# An antibody Fv against an SRPBCC family protein

The starting design is an antibody Fv laid across two surfaces of an alphaproteobacterial SRPBCC family protein. VH mainly grips a strand–loop–strand segment, while VL rests against helices and reaches that same segment with CDR-L3.

Target: MTDQYAHICSTRVRCPVENIEEFLTSPQKLNQWAVGMGATVMREDGLIEGHSEATGKPIFARIDLDPVHHTIYYHLGDAPECLVPRIVIQIKSEDIVESGDGTNVISMTAWRQDTMTDERWNQLKTLHEKEIKEVRRLIVESQGY

Starting design: VH: DVQLKQSGPGLVQPSQSLSITCTVSGFPDTNGATHWVRQSPGKGLEWLGVILADGRTIYNAAFISRLTISKDNSKSQVFFKMNSLQANDTGIYYCGRRGEDDYNEYWGQGTSVTVSS VL: DIQMTQTTSSLSASLGDRVTISCRASQDIILELNWYQQKPDGTVKLLIYYADNLASGVPSRFSGSGSGTDYSLTISNLEQEDIATYFCQQSRNFIYTFGGGTKLEIK

The predicted pose of the binder on its target:
């Protein structure tokens, strides 16, 4: 039975935690991995303005990093004053997951809104499973450091 | 369920304008993005432009000088107008709209347009 | 502009066969790839969206795959009704670009 309140997907990546955080907190790179969000611009107030690829309606975003707990909050909304943390990404370092080879785990969490139909919730879970794989692919491709 | 119905003339004289109205039904509102595409003999499918939920438009650069897309949300209608038609503009013109919650694409029945040379 | 390439323009197969149609984008389109079916009567129908999601009412013998620049449509257990031309289409940043199409014939 799939959890009807929250969804977590994860991936493994051999990349320093700091580099993973730098990738995930880049406003410019959000457009590259956030499936369904297009045409992003940085506003003067520091918010990211993009558009839903389905409707063309505006989406506003703010990315907040907690570097102590390696947690990244993606606050989204349809207006700058109405942002909520709809996606949370956490990084578990190699010493926590005991990989031994520099492999860290990235997890992505979303919470179901009470107004979501089962169809919309299942679609969101499927999209997030795709997004986490794209995040891994893009981080791996950028490891020319 | 969701329907896009197209109206407009099918035979156009060279240098005249083409107007097509796309009427959207089966959605609670009409604030979705509406795309326009044509298929012409020998050229396949060709994207012409889009009108977004907030009314902004993006046009294929090849058509921007003669194409206008507009809408009337109170009537659930999107309007397509293309000026200065030539024989190579002959084809079938479609409006399409992506579903807000399911990401499906819904297409109108097509408007067959012939530009007599 | 993002260009979409379908290198196979036509394809013949037998009923019951499994066929794969390929599509390549000129740059990463981040899964924003759709597949359309156009029947001989001109009717256009969405088959696959976001690379591998089956559109409503589409038989499960259709499937999509791919990422980055390389995508595929697979039709298993071909049926007579699958005679059509198949187009890929990218949708990044609200600009659609279509592949040239692959015509499928049943021999």
């Amino acid at each position: 039975m799939t959890d009807q309140y929250a969804h977590i997907c994860s991936t493994r990546v051999r990349c320093p935690v700091e580099n993973i955080e730098e990738f995930l907190t880049s406003p410019q790179k959000l457009n590259q991995w956030a499936v369904g969000m297009g045409a992003t611009v940085m506003r003067e107030d520091g918010l990211i303005e993009g558009h839903s690829e389905a409707t063309g309606k505006p989406i506003f975003a703010r990315i907040d990093l907690d570097p102590v707990h390696h947690t990244i909050y993606y606050h989204l909304g349809d207006a700058p004053e109405c942002l909520v943390p709809r996606i949370v990404i956490q990084i578990k370092s190699e010493d926590i997951v005991e990989s031994g080879d520099g492999t860290n785990v990235i997890s992505m969490t979303a919470w179901r809104q009470d107004t979501m139909t089962d169809e919309r919730w299942n679609q969101l879970k499927t999209l997030h499973e795709k997004e986490i794989k794209e995040v891994r692919r893009l981080i791996v491709e950028s490891q020319g450091y | 369920d969701v329907q896009l119905k197209q109206s407009g003339p099918g035979l156009v004289q060279p240098s005249q304008s083409l107007s097509i109205t796309c009427t959207v039904s089966g959605f609670p509102d009409t604030n979705g993005a509406t795309h326009w595409v044509r298929q012409s003999p020998g050229k396949g499918l060709e994207w012409l432009g889009v009108i977004l939920a907030d009314g902004r438009t993006i046009y294929n650069a090849a058509f921007i000088s003669r194409l206008t897309i507009s809408k009337d949300n109170s009537k659930s209608q999107v309007f397509f107008k293309m000026n200065s038609l030539q024989a190579n503009d002959t084809g079938i013109y479609y409006c399409g709209r992506r579903g807000e919650d399911d990401y499906n694409e819904y297409w109108g029945q097509g408007t067959s347009v012939t530009v007599s040379s | 502009d993002i260009q979409m390439t379908q290198t196979t323009s036509s394809l013949s197969a037998s009923l019951g066969d499994r066929v794969t149609i390929s599509c390549r984008a000129s740059q990463d389109i981040i899964l924003e790839l759709n597949w359309y079916q156009q029947k001989p009567d001109g009717t256009v129908k969405l088959l696959i969206y976001y690379a591998d999601n089956l559109a409503s009412g589409v038989p499960s013998r259709f499937s999509g795959s791919g990422s980055g620049t390389d995508y595929s449509l697979t039709i298993s257990n071909l049926e007579q009704e699958d005679i059509a031309t198949y187009f890929c289409q990218q949708s990044r940043n609200f600009i659609y670009t279509f592949g040239g199409g692959t015509k499928l014939e049943i021999k």

All structures and outcomes here are model predictions rather than experimental results. Numbering runs sequentially along each chain, not by an antibody scheme. Binder residues carry VH or VL, and unprefixed residues belong to the target. Each mutant is compared with the parent sequence, the best design so far.

## VH L52→K + VL I30→M

VH L52→K + VL I30→M is predicted to reduce affinity sharply. In the parent, VH L52 in CDR-H2 packs against G56, and VL I30 in CDR-L1 against Q32. The mutant cannot be placed on the target with confidence. A charge at the first site or a longer side chain at the second may fit badly, but we cannot tell which.

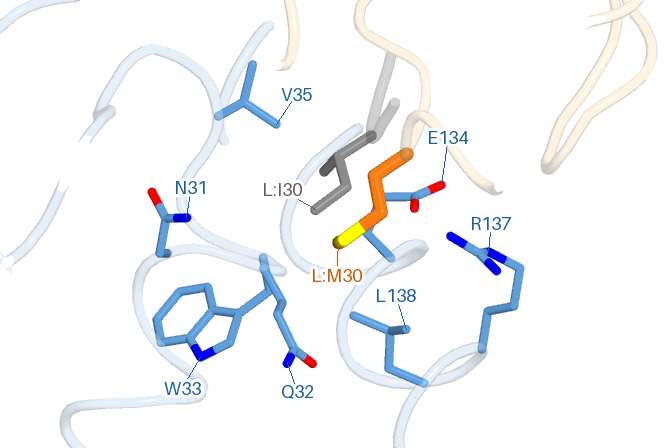
VL I30→M overlaid on the parent pose near Q32, V35 and E134, with the old side chain gray, the new one orange and target residues blue. Here and below, any dashes link polar atoms that lie close in one sampled model; the description keeps to bonds found in a majority of the models.

## VH R56→Y + VH Y103→S

Given VH R56→Y + VH Y103→S, the mutant is expected to bind far more weakly than the parent. VH R56 hydrogen-bonds to and lies against H51, while VH Y103 in CDR-H3 covers Q123. Tyrosine cannot copy arginine's geometry, and serine offers little packing surface. Either could matter, and no reliable pose emerges to distinguish them.

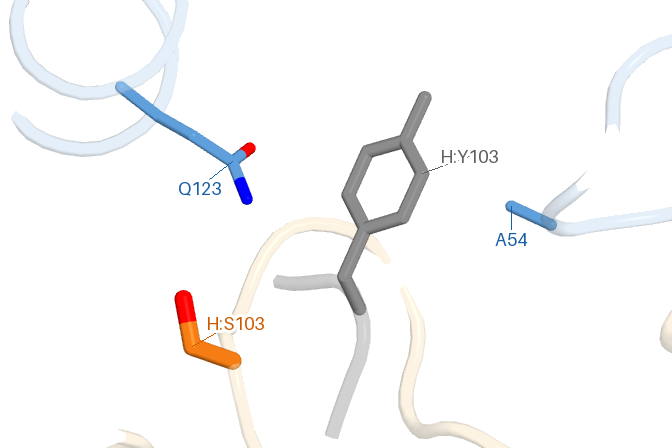
VH Y103→S overlaid on the parent pose, with A54 and Q123.

## VH D102→G + VL F94→M

With VH D102→G + VL F94→M, predicted binding is essentially unaffected. VH D102 only grazes Q123, so glycine gives up little. In CDR-L3, methionine keeps the packing of VL F94 on H51, E53 and G56, loses S52 and adds a backbone hydrogen bond to E53. Another large hydrophobe seems able to serve here. The parent stays.

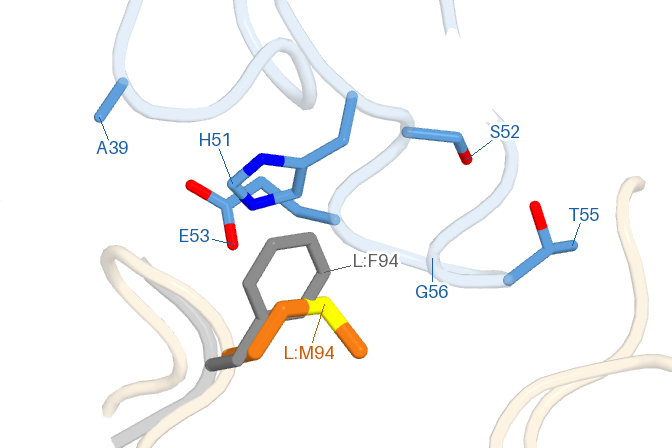
VL F94→M beside H51, S52, E53 and G56.

## VL R92→T

VL R92→T is expected to weaken the complex. The CDR-L3 arginine hydrogen-bonds to the backbone of N31, whereas threonine merely brushes E53. The likely problem is reach, since a short, branched side chain cannot span that gap.

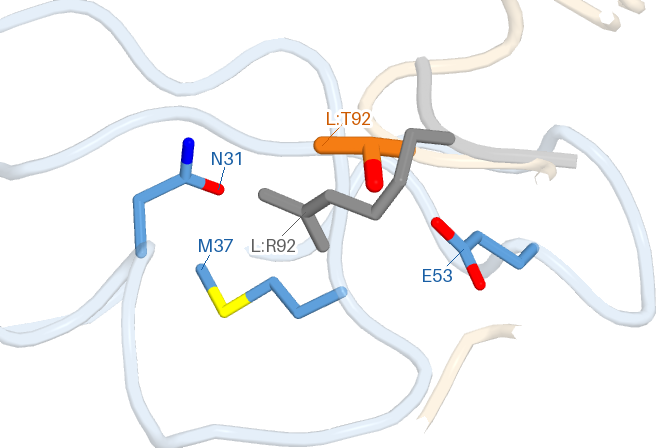
VL R92→T with N31, M37 and E53.

## VL N53→R

VL N53→R is a strongly affinity-reducing substitution in the prediction. The CDR-L2 asparagine hydrogen-bonds to K130, and with arginine the Fv has no dependable pose. Putting a bulky cation next to that lysine plausibly brings both crowding and repulsion.

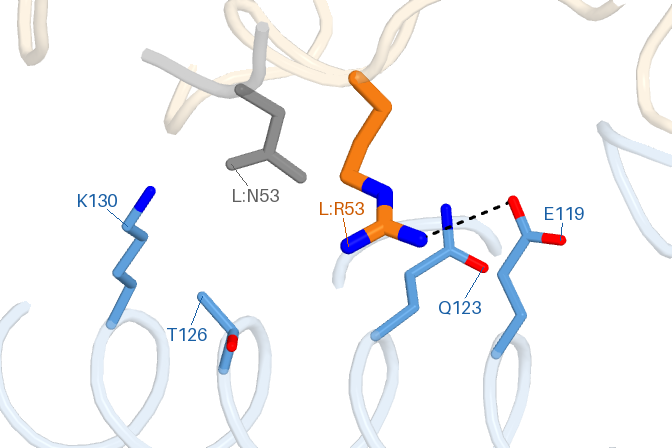
VL N53→R near Q123, T126 and K130.

## VH Y103→M + VL L31→V

Given VH Y103→M + VL L31→V, the mutant is expected to roughly match the parent, which is retained. Methionine loses the tyrosine's contact with Q123. Valine keeps the leucine's packing on E134 but no longer reaches K130, and neighbouring VL I30 now meets E134 too. The tyrosine contact thus looks dispensable, at least in this pairing.

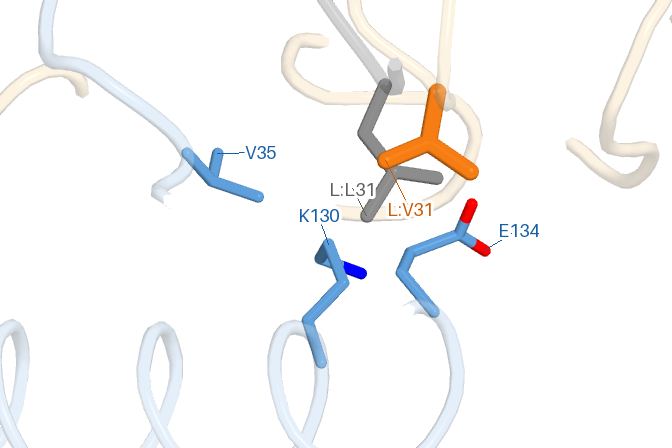
VL L31→V with V35, K130 and E134.

## VH A53→R + VL R92→Q

Under VH A53→R + VL R92→Q, interaction with the target is predicted to be heavily disfavoured, and the pose becomes uncertain. VH A53 makes a main-chain hydrogen bond with T55 and sits against K57, an awkward neighbour for arginine. Glutamine also shortens the side chain that reaches the N31 backbone. Both may contribute.

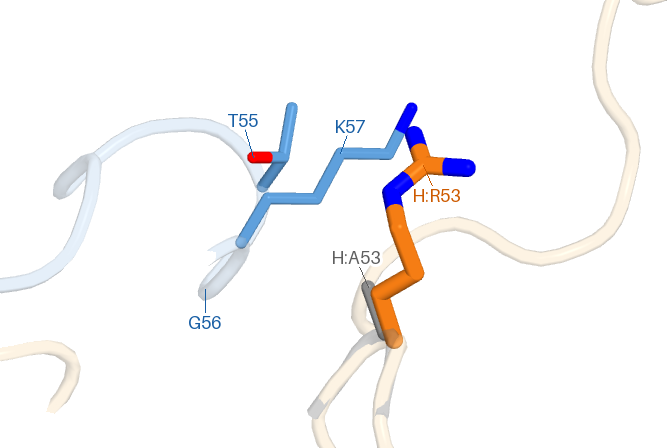
VH A53→R overlaid on the parent pose, with T55, G56 and K57.

## VH E100→Q + VL I30→V

VH E100→Q + VL I30→V is expected to leave the complex about as stable as before. In CDR-H3, glutamine preserves the glutamate's packing on T55 but forfeits its salt bridge to K57. Valine touches Q32, as isoleucine does. Either the salt bridge is worth little or valine offsets its loss. The parent is unchanged.

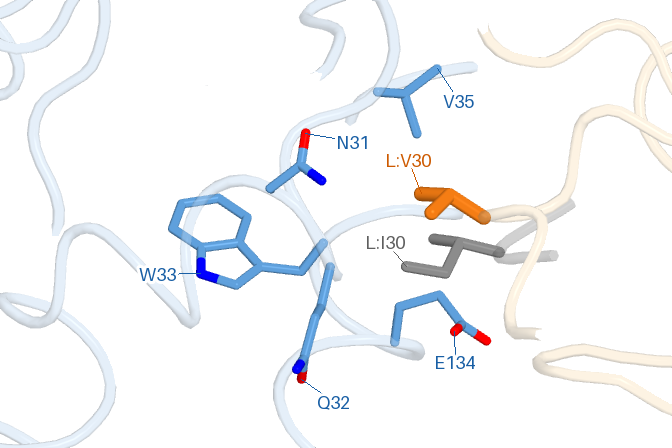
VL I30→V near Q32, W33 and V35.

## VL N53→S

VL N53→S is predicted to enhance affinity, and the mutant becomes the parent sequence. Serine keeps asparagine's hydrogen bond to K130, while VH D102 ends up near the like-charged E119, so the contacts do not explain the gain. Taken with the arginine result, it suggests that a small, neutral polar group fits best beside this lysine.

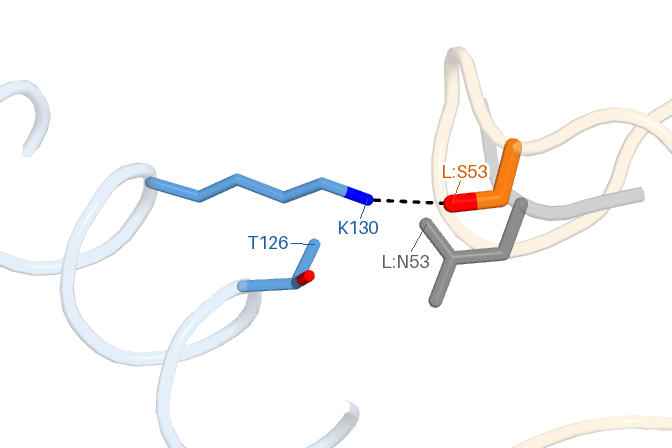
VL N53→S with T126 and K130.

## VH L52→M + VH R98→T

Given VH L52→M + VH R98→T, the mutant is expected to fall short of the parent. In this parent, VH L52 just skims T55, and VH R98 in CDR-H3 packs on A54. Methionine reaches G56 and threonine hydrogen-bonds to the A54 backbone, but a salt bridge from VH D29 to K57 disappears. That loss, or removing a positive charge near E53, may outweigh the new contacts.

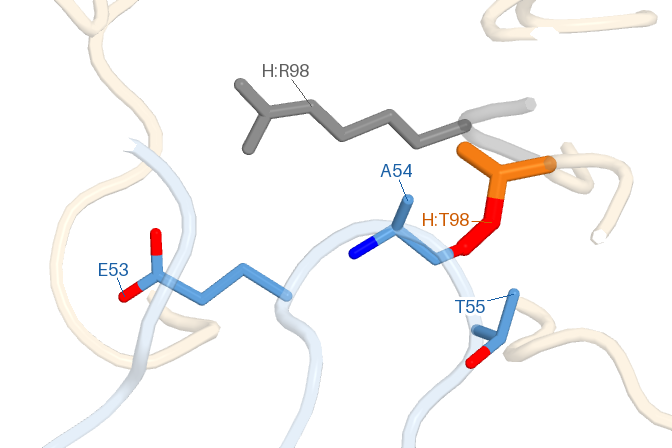
VH R98→T beside E53, A54 and T55.

## VH R98→K + VL E32→Q

With VH R98→K + VL E32→Q, predicted binding improves, and both substitutions are carried forward. Lysine trades arginine's packing on A54 for a salt bridge with E53. VL E32 sits uncomfortably near that same glutamate, whereas glutamine sheds the charge, packs on V35 and hydrogen-bonds to its backbone. VH A33 and VH A53 also gain main-chain bonds to T55 and G56, respectively. Better charge matching around E53 is the likely explanation, though neither substitution is tested alone.

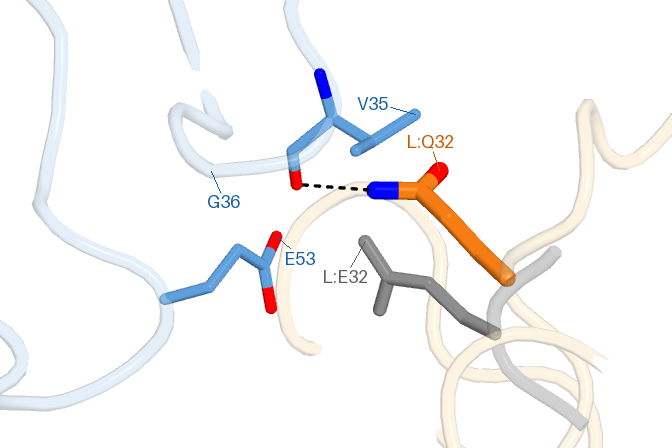
VL E32→Q with V35, G36 and E53.

## VH A33→I

VH A33→I is expected to leave the strength of the complex much the same, so alanine stays. This CDR-H1 alanine holds T55 through a main-chain hydrogen bond, while isoleucine instead packs on T55 and G56. The added surface appears only to make up for the lost bond.

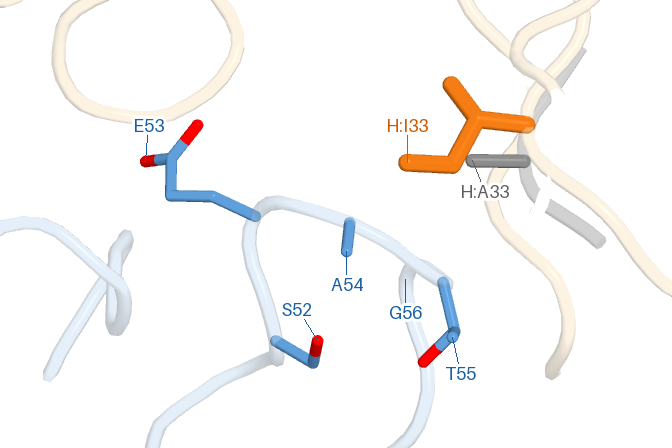
VH A33→I against A54, T55 and G56.

## VL I30→V + VL L31→V

VL I30→V + VL L31→V is predicted to raise affinity and becomes the parent sequence. VL V30 keeps the isoleucine's contacts with Q32 and E134 and exchanges L138 for V35. VL V31 stays on E134, like the leucine. Elsewhere, VH D101 gains T117 and VL Y50 loses a backbone hydrogen bond to K130.

Smaller side chains may let CDR-L1 settle better against the helices. Each valine appeared earlier in a neutral pair, so the benefit may depend on combining them, on the newer background, or on dropping their earlier partners.

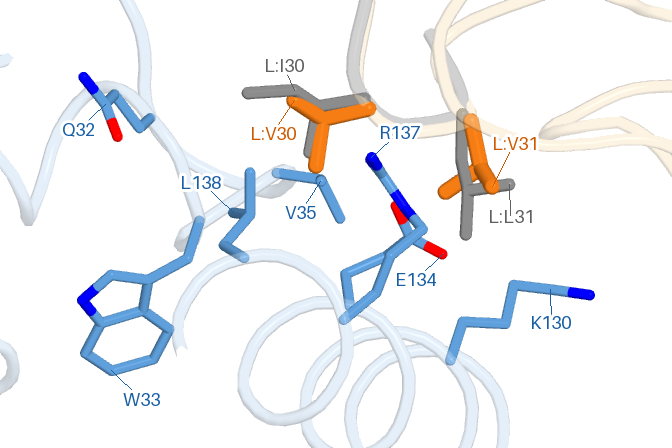
VL I30→V + VL L31→V among Q32, V35, E134 and L138.

## VH D102→T + VL A55→V

Given VH D102→T + VL A55→V, the mutant is expected to bind far less well than the parent. Neither original residue touches the target steadily. Threonine now packs on E119, and the CDR-L2 valine remains out of contact. VH D54 loses H51 and P58, and VH D101 loses T117. The damage looks indirect, perhaps through altered loop shape, and cannot be assigned to one substitution.

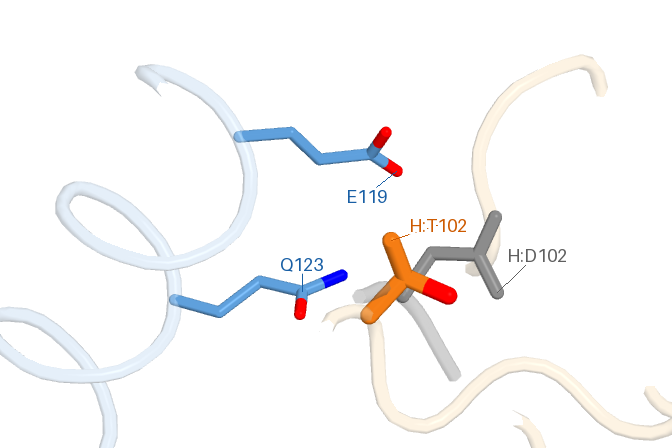
VH D102→T near E119 and Q123.

## The best design

The best design carries VH R98→K + VL I30→V + VL L31→V + VL E32→Q + VL N53→S. It has a confidently modelled interface and is predicted to bind far better than the starting design.

Final design: VH: DVQLKQSGPGLVQPSQSLSITCTVSGFPDTNGATHWVRQSPGKGLEWLGVILADGRTIYNAAFISRLTISKDNSKSQVFFKMNSLQANDTGIYYCGRKGEDDYNEYWGQGTSVTVSS VL: DIQMTQTTSSLSASLGDRVTISCRASQDIVVQLNWYQQKPDGTVKLLIYYADSLASGVPSRFSGSGSGTDYSLTISNLEQEDIATYFCQQSRNFIYTFGGGTKLEIK

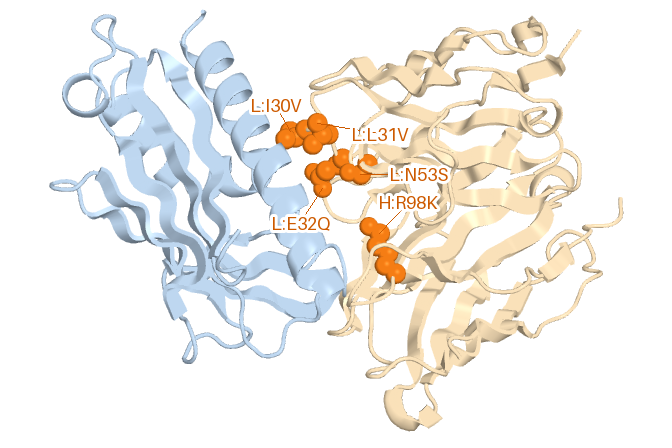
The whole final complex, with the target pale blue, the binder pale orange and side chains that differ from the start as orange spheres.

## What this target wants

Along the H51–P58 segment, the predictions favor main-chain hydrogen bonds from VH A33 and VH A53, with a large hydrophobe at VL 94. VH D29 and VH E100 pair with K57, although the latter charge may be expendable. Near E53, they favor lysine at VH 98 together with neutral glutamine at VL 32, though the lysine's salt bridge does not persist in the final model.

On the helical side, they favor compact hydrophobes at VL 30 and VL 31, and a long hydrogen-bond donor at VL 92 to reach the N31 backbone. VL Y50 covers V35, L127 and K130, and that lysine is best met by acidic VL D52 and a small polar residue at VL 53.

They argue against a bulky cation beside K130 and a short side chain at VL 92. With less certainty, since the evidence comes from paired substitutions, they also discourage positive charges at VH 52 and VH 53 and an acid facing E53. Even positions without a steady target contact call for care, as changing VH 102 and VL 55 together carries a large predicted cost.